The target is a bacterial carboxyltransferase domain-containing protein, possibly a single domain of it: MLHVLPGPRDDWFTADALHTLLTEPYTVTPDSDRVGMRLDGPALERARSGELPSEGMVGGALQVPPTGRPILFLADHPVTGGYPVIAVVRREDLGAAAQARPGDALHFRLA

The starting design is an 87-residue minibinder: SHKALADSFASDVTAEVKDPKKARKKMRKFLEKNQGELKKSAKFREFALSSFRKKLAAAVKKAGLDKEEEDIYLELHQYYLAYFAGV

This is the structural model for those sequences.
Amino acid sequence: MLHVLPGPRDDWFTADALHTLLTEPYTVTPDSDRVGMRLDGPALERARSGELPSEGMVGGALQVPPTGRPILFLADHPVTGGYPVIAVVRREDLGAAAQARPGDALHFRLA
Amino acid sequence: SHKALADSFASDVTAEVKDPKKARKKMRKFLEKNQGELKKSAKFREFALSSFRKKLAAAVKKAGLDKEEEDIYLELHQYYLAYFAGV
């Protein structure tokens, strides 16, 4: 169980997307590395279209590309990203998150 | 000035300390609106953090909230500040 805070761009997502993130398991894929873990699960639908300016990336951010499949960024994350962040994993849970291996299911809950 | 602006928004956000949704909305609005200046000025980022930390501690004590609630607000502010300032 990983606790999250609402992301700085959570308004880019439907209420259903936020509910889905908090109720469905997300599986760590083999494409994961030290930069971030690519997660498989139900797609997280956007409520807004358009371009997001390049903004800072933080460790624990759940960034959602157009595919709707979130990326959980870790300590070696890129400096910036162009996709909206739906939620941010609490700092206290980042160690446990970083230990997840391909095939592990992650579960998110609001802090 | 950046100091005065940081103090004013810290007061505005922490006035809502008992309403987390409203506090978060005000916090995001301030940091996003001032994103350009926050990117340019390390001193403004320092003022934003220090003013918020100070005002939050006073507001939490006055409202009777606990340490965990204070820590959640601090972590949220730190994430949003880093995100919008790009650092």

The site combines a nonpolar patch on the target's strands (L5, P6, V88) with loops around G7, P8 and G56. Charged target residues surround it, including R9, D10, D11, E55, R90 and R91. The binder lays helix 4 across this surface, while helix 2 adds mostly polar contacts. Every structure here is a computer model, and every outcome is a prediction drawn from those models rather than a measurement.

## Round 1: R24->H

Binder R24, on helix 2, rests against target P6 and forms a salt bridge with D10. With histidine in its place, the design ranks about the same, so the start remains the incumbent, the best design so far.

H24 keeps the P6 contact but gives up the salt bridge, which suggests that this charge pair contributes little.

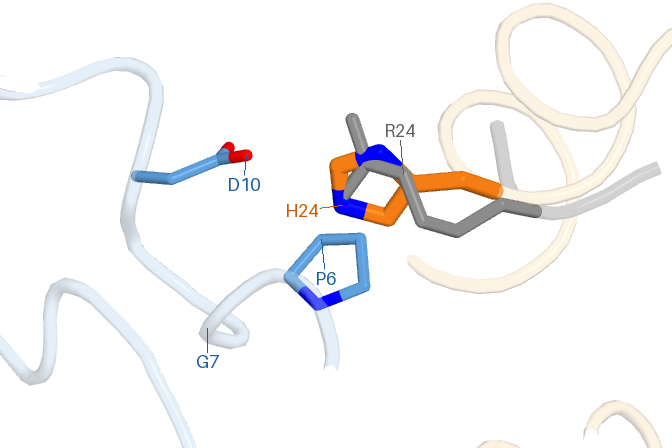
R24->H beside target P6, G7 and D10, with the old side chain in gray, the new one in orange and target residues in blue. Only one of the repeated predictions is pictured each time, with dashes for its possible hydrogen bonds; the text counts only contacts that most of the models share.

## Round 2: Y80->W

On helix 4, binder Y80 lies against target G7 and P8 and hydrogen-bonds to the backbone of P6 and G7. The tryptophan variant is predicted to bind more tightly and becomes the incumbent.

W80 covers the same residues and keeps the bond to P6. Its broader ring may fit this glycine and proline surface better. Elsewhere, binder I72 reaches target A111, R28 trades its packing against P8 for a backbone hydrogen bond, and R24 loses its bridge to D10.

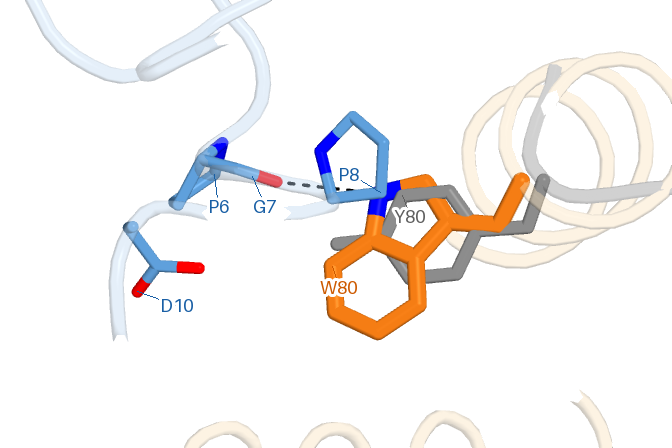
Y80->W with target P6, G7, P8 and D10.

## Round 3: Y83->N

Binder Y83 nestles among target P8, R9, E55, G56 and V85, hydrogen-bonding to E55 and, backbone to backbone, to G56. Asparagine here is predicted to weaken binding greatly, and Y83 stays.

N83 still bonds to G56 and touches P8 and E55, but it loses R9, V85 and the hydrogen bond to E55. Binder Q35 also loses its bond to E55. A small amide probably cannot fill the space that the ring occupies.

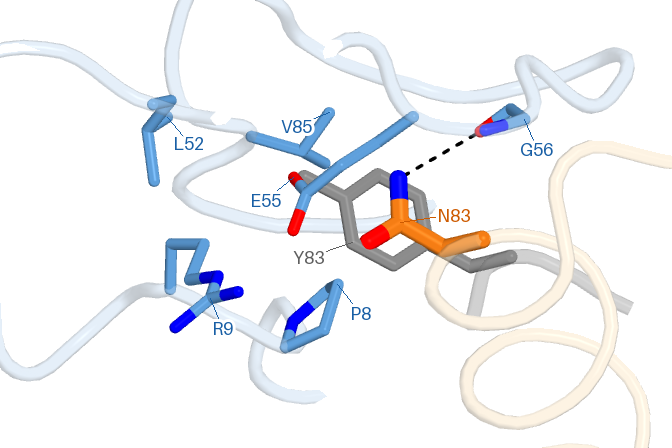
Y83->N among target P8, R9, L52, E55, G56 and V85.

## Round 4: I72->W

Binder I72, on helix 4, touches A111, the last residue of the target chain. Swapping in tryptophan leaves the ranking essentially unchanged, and the incumbent stands.

W72 leans on target L5 and P6 instead. Binder R24 regains its salt bridge, while L76 loses target L5 and Y79 loses its bond to the R91 backbone. The gains and losses may simply cancel.

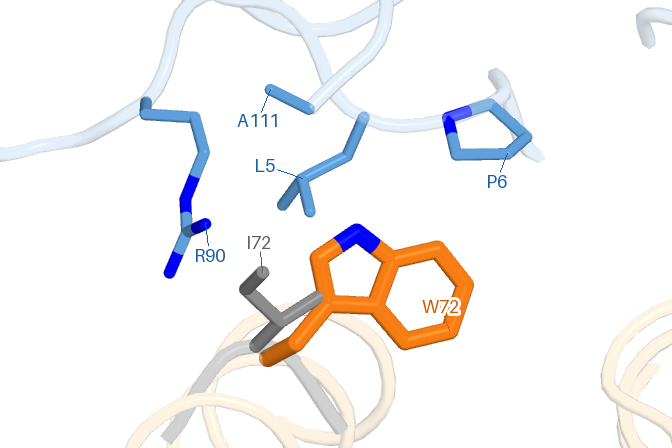
I72->W near target L5, P6, R90 and A111.

## Round 5: Y79->V

Binder Y79 contacts target L5, V58 and V88, and in the incumbent it hydrogen-bonds to the backbone of V89 and R91. The valine variant ranks higher and is carried forward alongside W80.

V79 touches only V88, and binder L76 slips off target L5, so the contacts do not explain the gain. One possibility is that a compact nonpolar side chain sits here with less crowding than tyrosine.

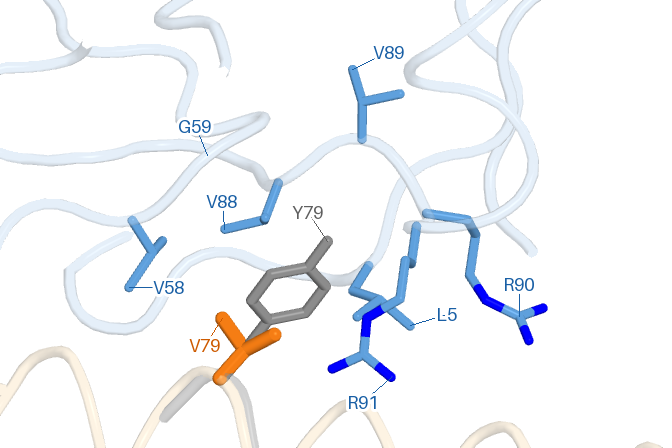
Y79->V with target L5, V58, G59 and V88 through R91.

## Round 6: I72->D

This mutation puts a negative charge where binder I72 meets target A111. The result is expected to be a weaker binder, so isoleucine is retained.

D72 forms a salt bridge with target R90 and leaves A111. The new pair may not repay the loss of nonpolar contact, and aspartate is also a poor helix former.

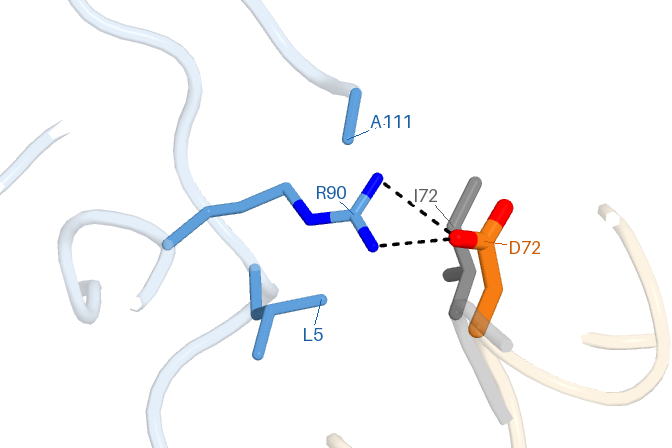
I72->D beside target L5, R90 and A111.

## Round 7: W80->A

Binder W80 now spans target P6, G7 and P8, with a hydrogen bond to the P6 backbone. Cutting it back to alanine makes the design far inferior by the score, and the incumbent keeps W80.

The model cannot place this binder reliably, so there are no new contacts to interpret. With both tyrosine and tryptophan doing much better, a large aromatic ring here appears to anchor the interface.

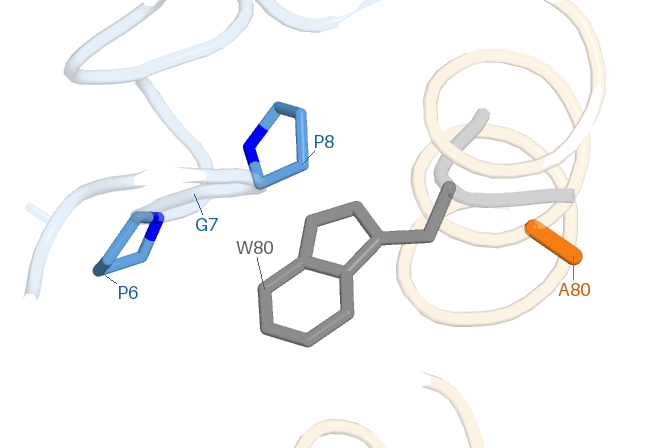
W80->A against target P6, G7 and P8.

## Round 8: A82->H/Y83->W

Binder A82 only grazes target G56 and V58, while its neighbor Y83 sits between P8, R9, E55, G56 and V85. The double mutant is predicted to bind more weakly and is set aside.

H82 settles against G56 and V58 and bonds to the backbone of target M57. W83 preserves the tyrosine's packing but lacks its hydrogen bond to E55. Like charges also draw close, with binder R28 near target R9 and binder E32 near target D11. The lost bond or the repulsion could be responsible, and neither mutation can be blamed alone.

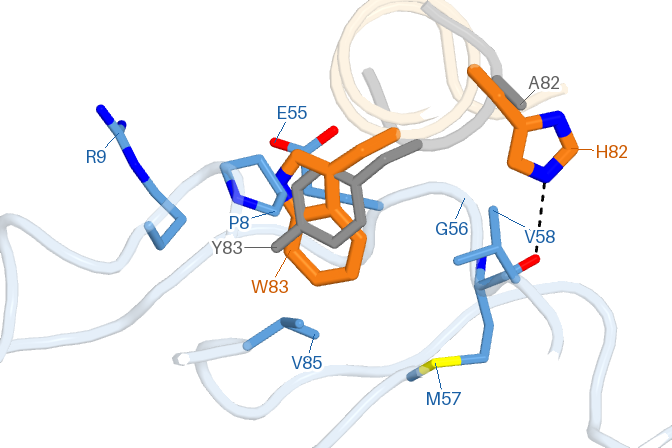
A82->H/Y83->W with target P8, R9, E55 through V58, and V85.

## Round 9: Q35->K/E75->R

Binder Q35, on helix 2, hydrogen-bonds to target E55. Binder E75, on helix 4, lies against target L5 and R90, pairing with the R90 charge and bonding to the R91 backbone. Together the mutations rank lower, and neither is kept.

K35 forms a salt bridge with E55, and R75 forms one with target E92. However, K35 lands near target R9, R75 sits beside R90 and R91, and binder Y83 loses touch with R9. Repulsion from these arginines plausibly outweighs the new bridges, though each mutation's share is unknown.

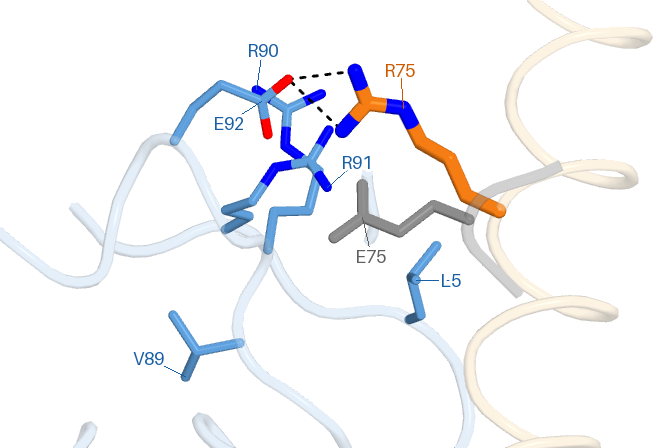
E75->R near target L5 and V89 through E92.

## Round 10: I72->L

Binder I72, still resting on target A111, is exchanged for its isomer leucine. Predicted binding hardly moves, and the incumbent is unchanged.

L72 holds on to A111 and also reaches target R90. Given the tryptophan and aspartate results, this position seems to prefer a nonpolar side chain without being particular about shape.

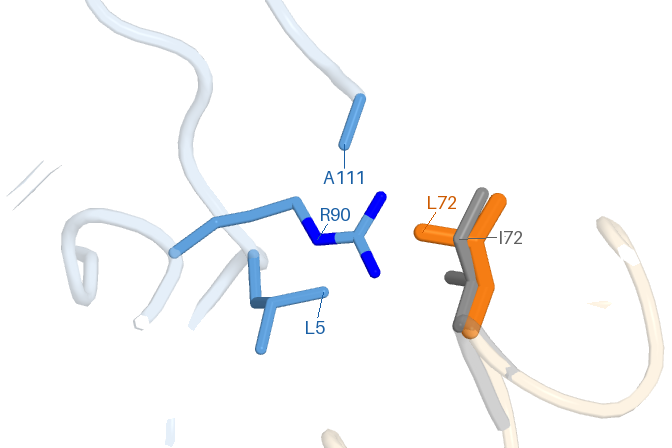
I72->L with target L5, R90 and A111.

## Round 11: E75->Y

Here binder E75, the partner of target R90 and the R91 backbone, changes on its own. Tyrosine is predicted to weaken binding sharply, so glutamate stays.

Y75 lies against target L5, R90 and R91, but the salt bridge and backbone hydrogen bond are gone, and binder I72 comes away from A111. Packing apparently cannot replace a carboxylate beside these arginines, a reading that also fits round 9.

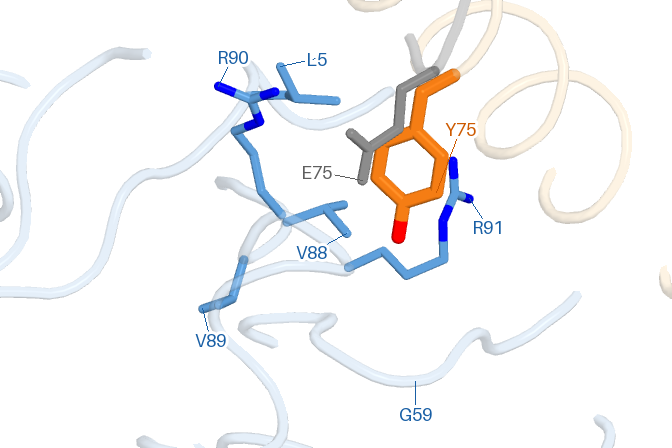
E75->Y among target L5, G59 and V88 through R91.

## Round 12: Q78->E/A82->W

Both binder positions make only glancing contact in the incumbent, Q78 with target R91 and A82 with G56 and V58. The pair comes out about level by the score and is not adopted.

E78 gains a salt bridge with R91, while W82, for all its bulk, still only brushes the target. Both mutations could be neutral, or one could offset the other.

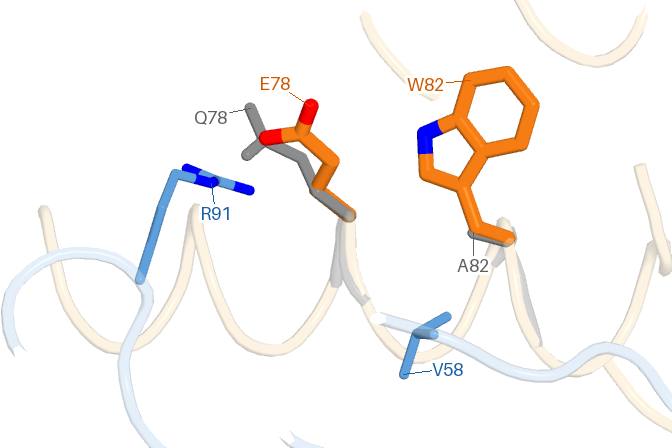
Q78->E/A82->W beside target V58 and R91.

## Round 13: L76->M

Binder L76 sits at the edge of contact with target L5 and P6. The methionine variant is expected to bind about as well, and leucine remains.

M76 makes fuller contact with P6, but that extra packing seems to be worth little.

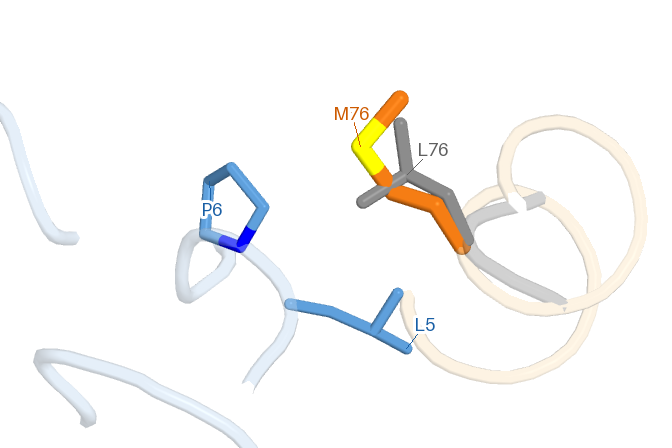
L76->M next to target L5 and P6.

## Round 14: E32->A

On helix 2, binder E32 forms a salt bridge with target R9. Trimming it to alanine makes no clear difference to the ranking, so the incumbent holds.

A32 has no lasting contact with the target. As in round 1, a helix 2 salt bridge looks dispensable, perhaps because water competes well for the charges.

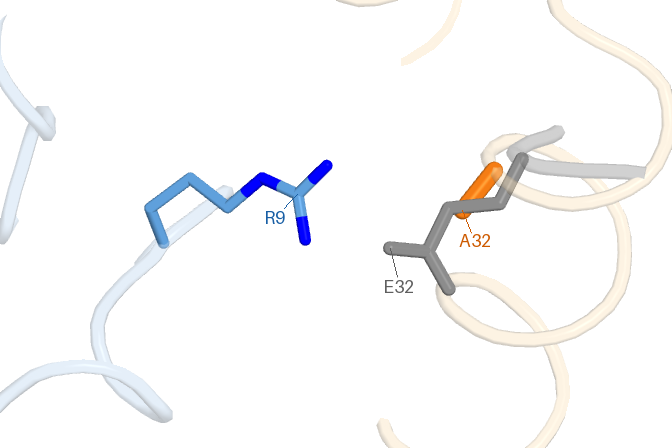
E32->A with target R9.

## Round 15: Q78->Y

Binder Q78, which just skims target R91, becomes tyrosine. The variant ranks alongside the incumbent and does not replace it.

Y78 finds no consistent partner, and binder E32 moves near the like-charged target D11. The ring appears to add nothing to the interface.

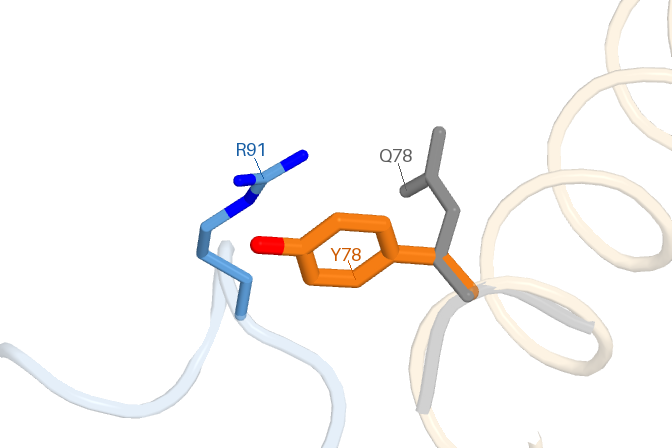
Q78->Y near target R91.

## Round 16: A48->L/Q78->E

Binder A48, on helix 3, has no stable contact with the target, and Q78 lightly touches target R91. This combination is predicted to strengthen binding and becomes the incumbent.

E78 again forms a salt bridge with R91, while L48 stays off the interface. The bridge may help, but it also appears in round 12 with no net gain. Leucine might instead support the binder's own fold. Neither mutation is tested alone, so the credit belongs to the pair.

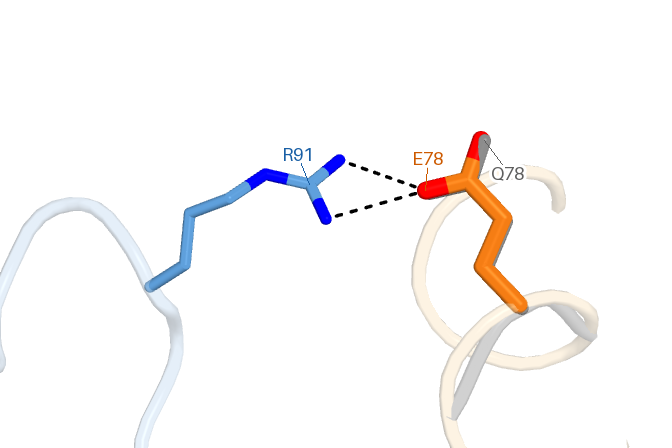
Q78->E beside target R91.

## What this target wants

The best design overall carries A48->L/Q78->E/Y79->V/Y80->W. It ranks far higher than the start, and its interface is modeled with confidence.

Its sequence is: SHKALADSFASDVTAEVKDPKKARKKMRKFLEKNQGELKKSAKFREFLLSSFRKKLAAAVKKAGLDKEEEDIYLELHEVWLAYFAGV

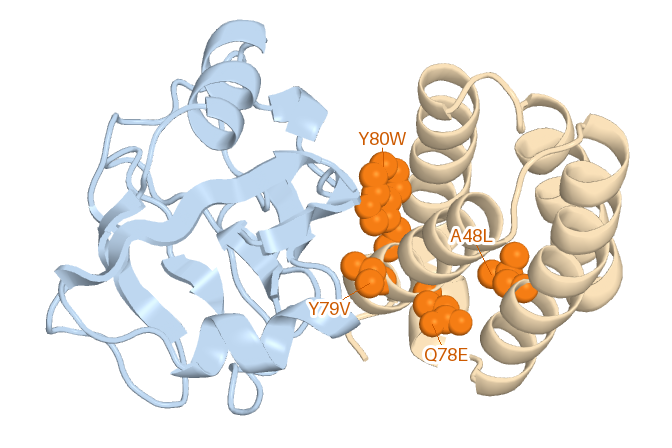
The whole final complex, with the target in pale blue, the binder in pale orange and the side chains that differ from the start as orange spheres.

The predictions favor an interface carried by binder positions 75, 80 and 83 on helix 4. Position 80 does best with a large aromatic, preferably tryptophan, over target P6, G7 and P8. Position 83 favors tyrosine, which both fills the space among the target's loops and bonds to E55. Position 75 favors glutamate facing target R90 and R91.

Around that core, the models prefer valine to tyrosine at binder position 79 and accept several nonpolar side chains at 72. Glutamate at 78 is favored in combination with leucine at 48. The substitutions tried at 24, 32 and 76 matter little. Binder R28 pairs with target D10 and D11 in both the starting and final designs, but its importance is untested.

The predictions argue against small side chains at 80 or 83, aspartate at 72, and giving up the acid at 75. They also hint that positive charges near the target's arginines are best avoided. A new salt bridge or a bulkier side chain is no guarantee of tighter predicted binding, so each needs weighing against its neighbors and the contacts it displaces.